# Design review of an antibody Fv against a maltose acetyltransferase domain-containing protein

A helical arginine, with glutamates to one side and a leucine to the other, marked the site on this target, a maltose acetyltransferase domain-containing protein from Eubacteriales. The starting Fv set its heavy chain (HC) against this helical face and its light chain (LC) against the neighbouring loop and strands.

Target: MNTLDIMKHPAAYVSGYENTPTEEQNRAKQLCWEYNRTAPNEQEKRRSILQTLLGTCSPMTGIEPDFHCDYGFNIHTHGLAVINYNCVILDTSPVNIDVSR

Starting design: VH: EVQLQESGPSLVKPSQTLSLTCSVTGDSIKYNRESWIRKFPGNKLEYMGYIEFTGYTNYHPSLKSRISITRDTSKNQHYLQLSSVTTEDTATYYCANLKQFYWGEGTLVTVSA VL: DIVLTQSPATLSVTPGDSVSLSCRASQSVYDDVHWYQQKSHESPRLLIKYASTLNSGIPSRFSGSGSGTDFTLSINSVETEDFGMYFCQQTYSKPFTFGGGTKLEIK

Binder residues carry HC or LC and are numbered sequentially along each chain, not by an antibody scheme. Residues without a prefix, such as that arginine, R27, belong to the target. All structures were predicted, and every verdict on binding was computed from them rather than measured.

1. The first step combined HC Y56L with LC D32Y. HC Y56 lay against E23, E24 and R27 and hydrogen-bonded to E24, while LC D32 bonded to T56. After these mutations, the binder was predicted to bind more loosely. The leucine reached only R27, and the new tyrosine met T56, H78 and the backbone of S58 and T77. The pose shifted, perhaps because one side chain had shrunk while the other had grown. The starting design stayed.

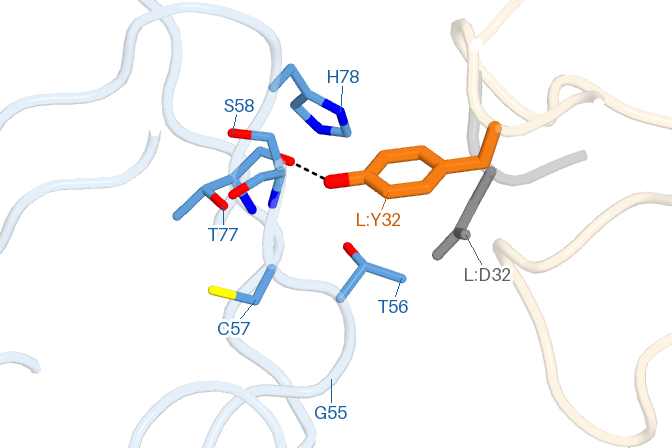
LC D32Y near T56, S58, T77 and H78, with the old side chain gray, the new one orange and target residues blue. Each close-up shows one of several predicted models, with close polar atoms joined by dashes; some don't hold up in repeat predictions, and the text doesn't count them.

2. Next came HC K99G with LC Y30F/Y50W. HC K99 bonded to the backbone of L54 and G55, LC Y30 to N96, and LC Y50 to the backbone of C57. When these mutations went in, predicted affinity fell. Both new rings kept their neighbours, but all those hydrogen bonds vanished and the glycine only grazed Q51. Losing hold of the target loop's backbone was a plausible cost.

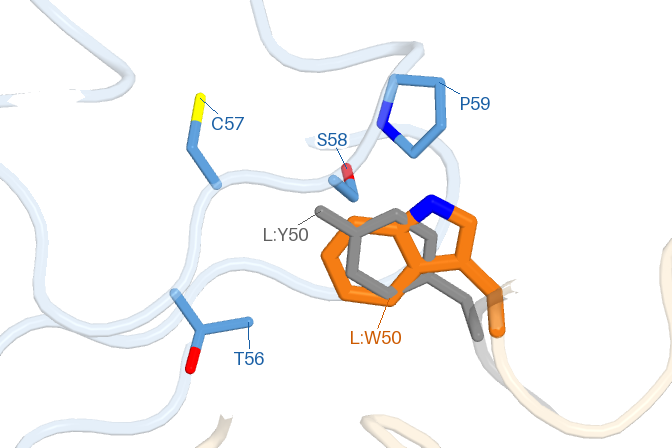
LC Y50W beside the target loop from T56 to P59.

3. HC F53D was paired with LC Y92H. HC F53 rested on L31 and T52, and LC Y92 lay against H76 and bonded to N96. The change badly hurt predicted binding. The complex could not be modelled reliably, so there were no new contacts to read. A carboxylate would be expected to suit the hydrophobic L31 poorly, but either mutation could have been responsible.

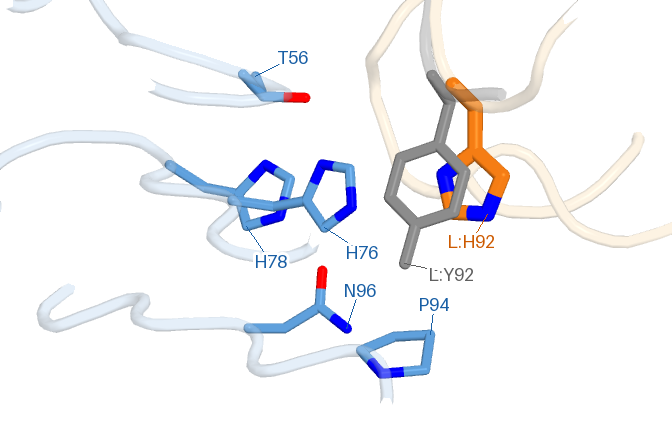
LC Y92H laid onto the earlier design's pose, near H76, P94 and N96.

4. LC Y30F/T91S removed a hydroxyl and a methyl group. LC Y30 touched H78 and bonded to N96, while LC T91 only brushed G55 and T56. Predicted affinity afterwards stood above that of the best design so far, and both mutations were carried forward. The phenylalanine still covered H78 and N96, the serine stayed marginal, and LC Y50 settled against C57. The lost hydrogen bond seemed dispensable, though the contacts did not clearly explain the gain.

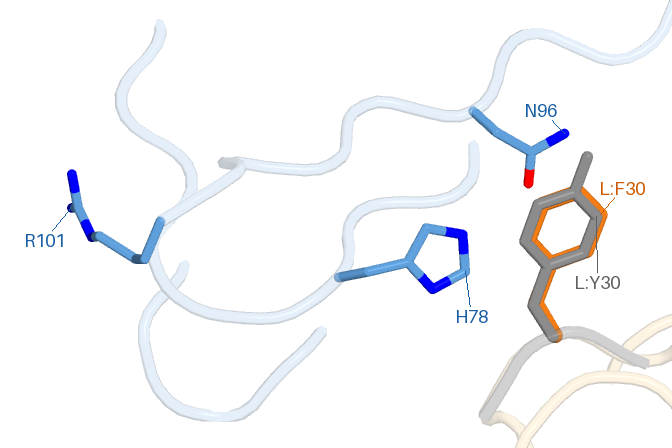
LC Y30F with H78, N96 and R101.

5. This step made HC N32G/F53Y/T54I. HC N32 skimmed S48 and T52, HC F53 lay on L31, E34 and T52, and HC T54 met Q30 and L31. The set appeared beneficial to modelled binding and was kept. The tyrosine stayed on L31 and added a hydrogen bond to E34, while the isoleucine extended to R27. Either addition, or the glycine's backbone freedom, may have outweighed the loss of a bond between HC Y31 and K45.

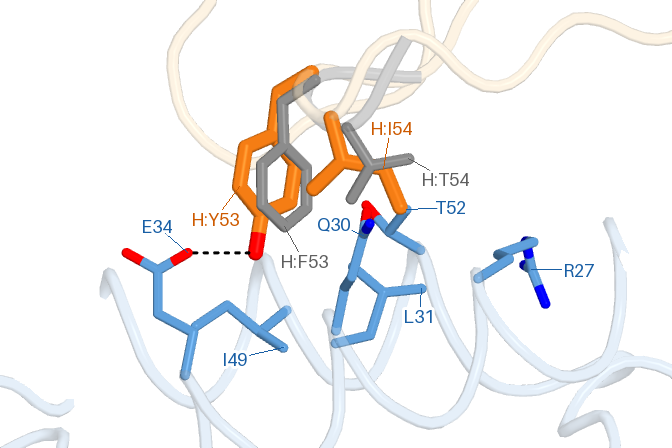
HC F53Y/T54I among R27, Q30, L31 and E34.

6. HC Y56F/Q100E altered the tyrosine that bonded to E24 and a glutamine that by now bonded to S48 and Q51. The variant's predicted affinity decreased, and it was dropped. The phenylalanine lost its hydrogen bond but kept its neighbours and reached N19, while the glutamate bonded only to Q51. Each mutation removed a hydrogen-bond donor, and this step alone could not show which mattered.

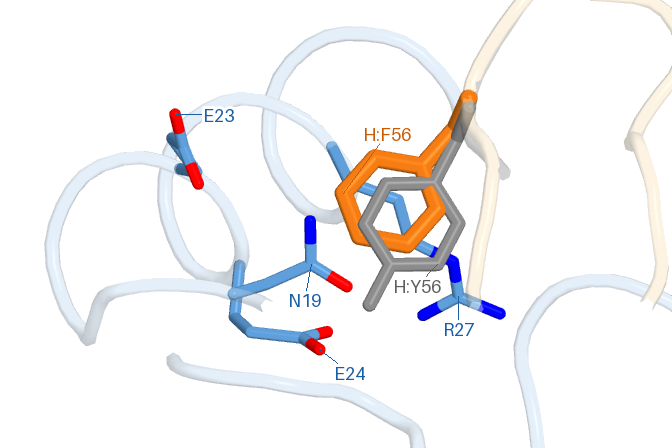
HC Y56F with N19, E23, E24 and R27.

7. HC Y53N came with LC Y50I/K94V. HC Y53 engaged L31 and E34, LC Y50 lay along T56 to P59 and bonded to the C57 backbone, and LC K94 just reached F73. After these mutations, the binder was expected to bind far more loosely. The asparagine and valine found no lasting contact, and the isoleucine held only P59. Removing a broad aromatic surface from each chain probably cost more than a new salt bridge between LC D31 and R101 returned.

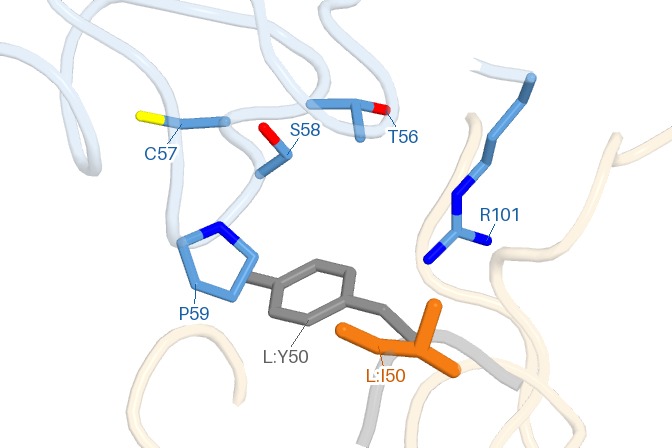
LC Y50I beside T56, C57, S58 and P59.

8. HC Y53I and LC D31Q/Y50K replaced the same tyrosines, on L31 and the C57 loop, along with an aspartate that bonded to H78. With these in the binder, computed affinity fell sharply. The isoleucine touched Q30 and L31, both new LC residues were left with glancing contacts, and the pose moved. The LC's weakened hold was a likely cause, and an aliphatic contact with L31 did not rescue it.

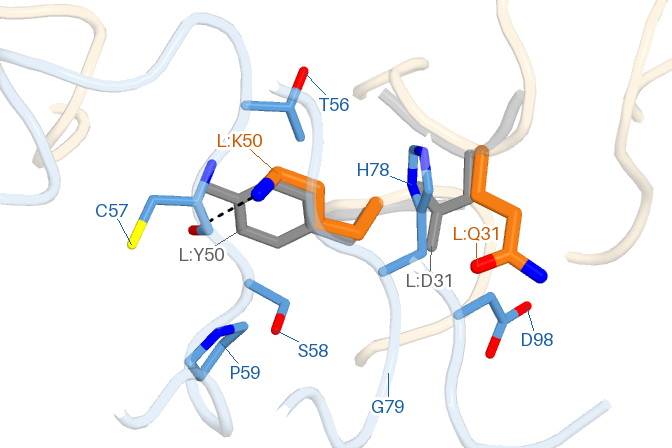
LC D31Q/Y50K near T56, C57, P59 and H78.

9. HC N58L/Q100E changed an asparagine with no stable contact and, again, the glutamine that bonded to S48 and Q51. The change hurt predicted binding. The leucine found Y17, and the glutamate traded its predecessor's bonds for a salt bridge to R47 that left it near the like-charged E44. With step 6, this suggested that a neutral amide suited the spot better, although HC Q100E was never tried alone.

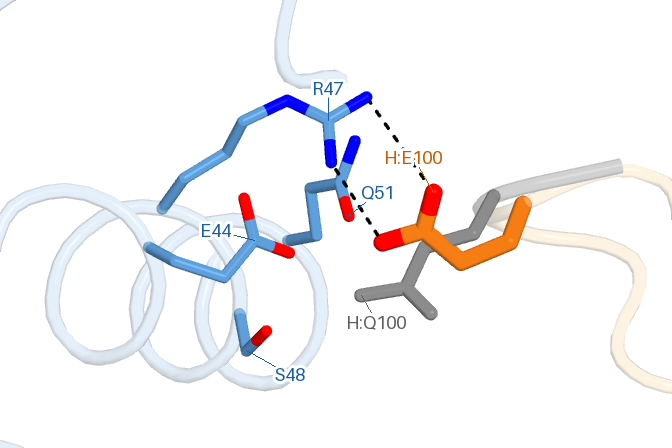
HC Q100E among E44, R47, S48 and Q51.

10. LC F30I/D32N replaced the ring on H78 and N96 and the aspartate bonded to T56. Modelled affinity stood far below that of the best design so far. The isoleucine left H78 and hardly reached N96. The asparagine kept the T56 bond, but LC Y50 lost its hold on C57. A short, branched side chain seemed unable to cover the strands as a ring did, and the lost charge may also have counted.

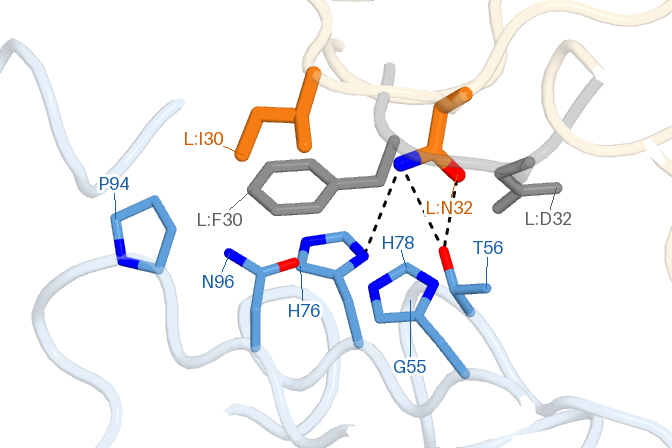
LC F30I/D32N with T56, H78 and N96.

11. HC Y31V/E52L/Y56V put aliphatic residues across the helical face. HC Y31 lay on E34, K45 and I49, HC E52 formed a salt bridge with R27, and HC Y56 covered E23, E24 and R27. The set appeared severely detrimental to predicted binding. No trustworthy pose emerged. One reasonable inference was that R27 had lost both its countercharge and the ring beside it, though the blame could not be divided.

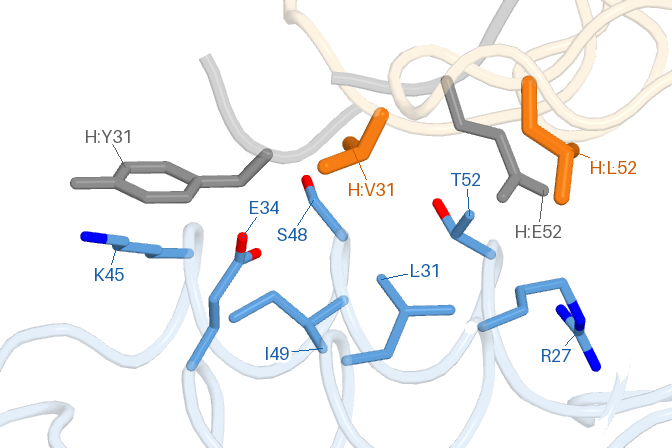
HC Y31V/E52L with R27, K45, I49 and T52.

12. HC Y31Q was combined with LC D32G/Y92F. HC Y31 touched E34, K45 and I49, LC D32 bonded to T56, and LC Y92 bonded to N96. The variant's computed affinity decreased. In a shifted pose, the glutamine kept K45 and I49, the glycine made no steady contact, and the phenylalanine lay on H76 and P94 without the N96 bond. LC Y50 also let go of C57, so the loss may have come mainly from the LC's polar contacts.

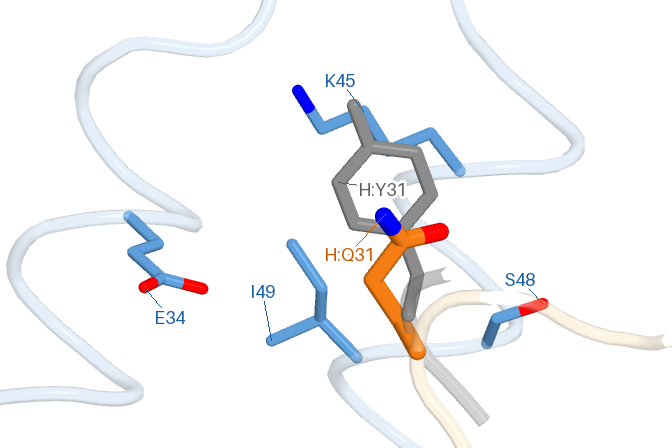
HC Y31Q beside E34, K45, S48 and I49.

13. HC G32Y/I54P/Y56N replaced a glycine that grazed T52, the isoleucine on R27, Q30 and L31, and the tyrosine on E23, E24 and R27. Afterwards the binder was predicted to bind more loosely. The new tyrosine added little, the proline missed L31, and the asparagine made only a bond to the E23 backbone. As in steps 1 and 11, losing the HC 56 ring was a plausible cause, and proline may also have constrained the loop.

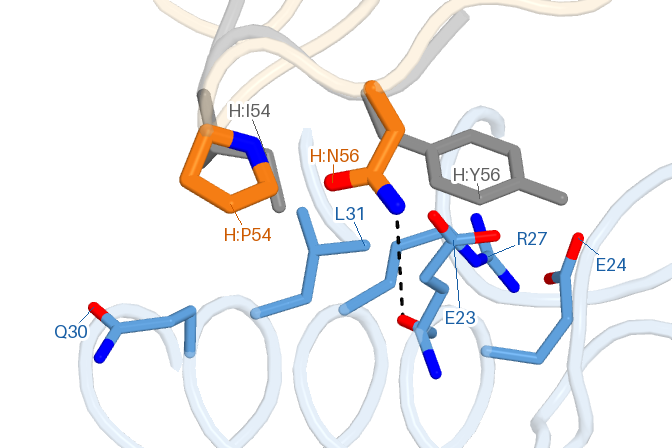
HC I54P/Y56N along E23, E24, R27, Q30 and L31.

14. HC I54T/Y56F came with LC P95L. HC I54 lay on R27, Q30 and L31, HC Y56 bonded to E24, and LC P95 had no regular target contact. When these mutations went in, predicted affinity rose, and all three were kept. The phenylalanine spread over N19, E24, R27 and F73, the threonine touched only Q30, and the leucine stayed off the target. LC K94 gained a salt bridge to E24 and contact with F73, and the HC T57 backbone bonded to N19, while HC Y53 left E34. The lysine may have replaced the lost hydroxyl as a partner for E24. HC Y56F was tolerated here, which cast further suspicion on HC Q100E in step 6.

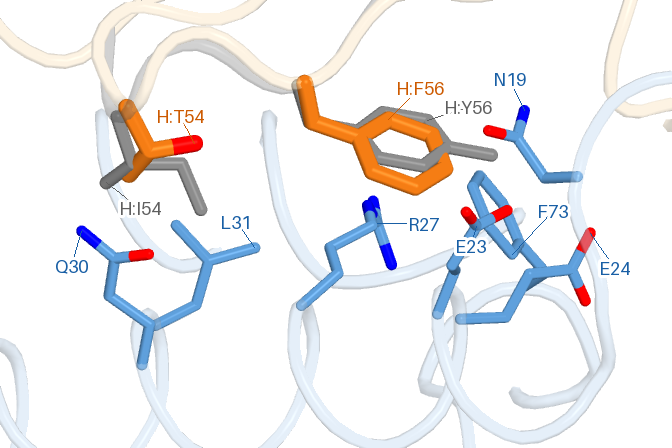
HC I54T/Y56F near N19, E24, R27, Q30 and F73, with the old binder laid onto the new pose.

15. HC Y31E/Y53F was joined by LC T53I. HC Y31 lay on K45 and I49 and bonded to K45, HC Y53 touched only L31, and LC T53 had no consistent contact. The change helped predicted binding and was kept. The glutamate formed a salt bridge with K45 while still touching I49, the phenylalanine met L31, E34 and I49, and the isoleucine just brushed P59. HC I29 also came against E44 and S48. Charge pairing and a closer nonpolar fit were the likely contributors, though neither was isolated.

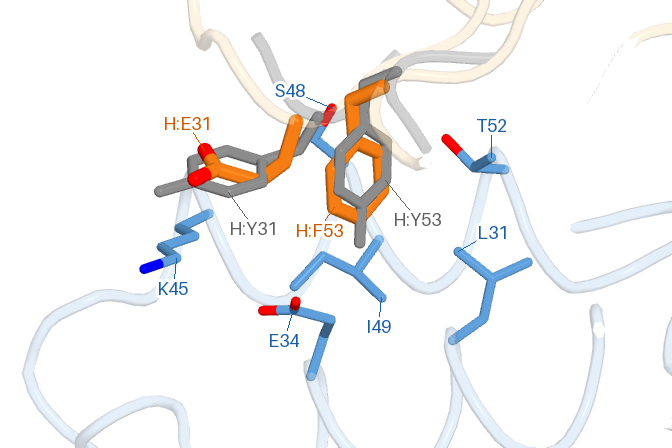
HC Y31E/Y53F among L31, E34, K45 and I49.

The design from step 15 was the best overall and was predicted to bind far better than the start, with a confidently modelled interface. It carried HC Y31E/N32G/Y56F and LC Y30F/T53I/T91S/P95L, with HC 53 and HC 54 back at their original residues.

Final design: VH: EVQLQESGPSLVKPSQTLSLTCSVTGDSIKEGRESWIRKFPGNKLEYMGYIEFTGFTNYHPSLKSRISITRDTSKNQHYLQLSSVTTEDTATYYCANLKQFYWGEGTLVTVSA VL: DIVLTQSPATLSVTPGDSVSLSCRASQSVFDDVHWYQQKSHESPRLLIKYASILNSGIPSRFSGSGSGTDFTLSINSVETEDFGMYFCQQSYSKLFTFGGGTKLEIK

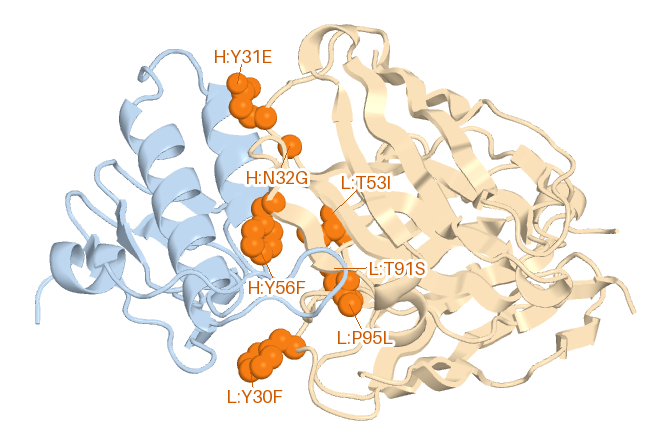
The whole final complex, with the target pale blue, the binder pale orange and side chains that differ from the start as orange spheres.

Every step changed several residues, so the preferences at single positions remained inferences. On the helical face, the predictions favored aromatic rings at HC 53, over L31, and HC 56, beside R27, with phenylalanine sufficient at both. Complementary charges surrounded them in the best design: HC E52 with R27, HC E31 with K45, and LC K94 with E24. HC 54 accepted threonine or isoleucine. On the loop and strands, the predictions favored a ring at LC 30 over H78, along with the hydrogen bonds of HC K99 and LC Y50 to the target backbone, LC D31 to H78, LC D32 to T56, and LC Y92 to N96. They went against designs that put glutamate in place of HC Q100 near E44, replaced LC Y50 even with tryptophan, or exchanged the rings at HC 53, HC 56 or LC 30 for smaller aliphatic or polar side chains.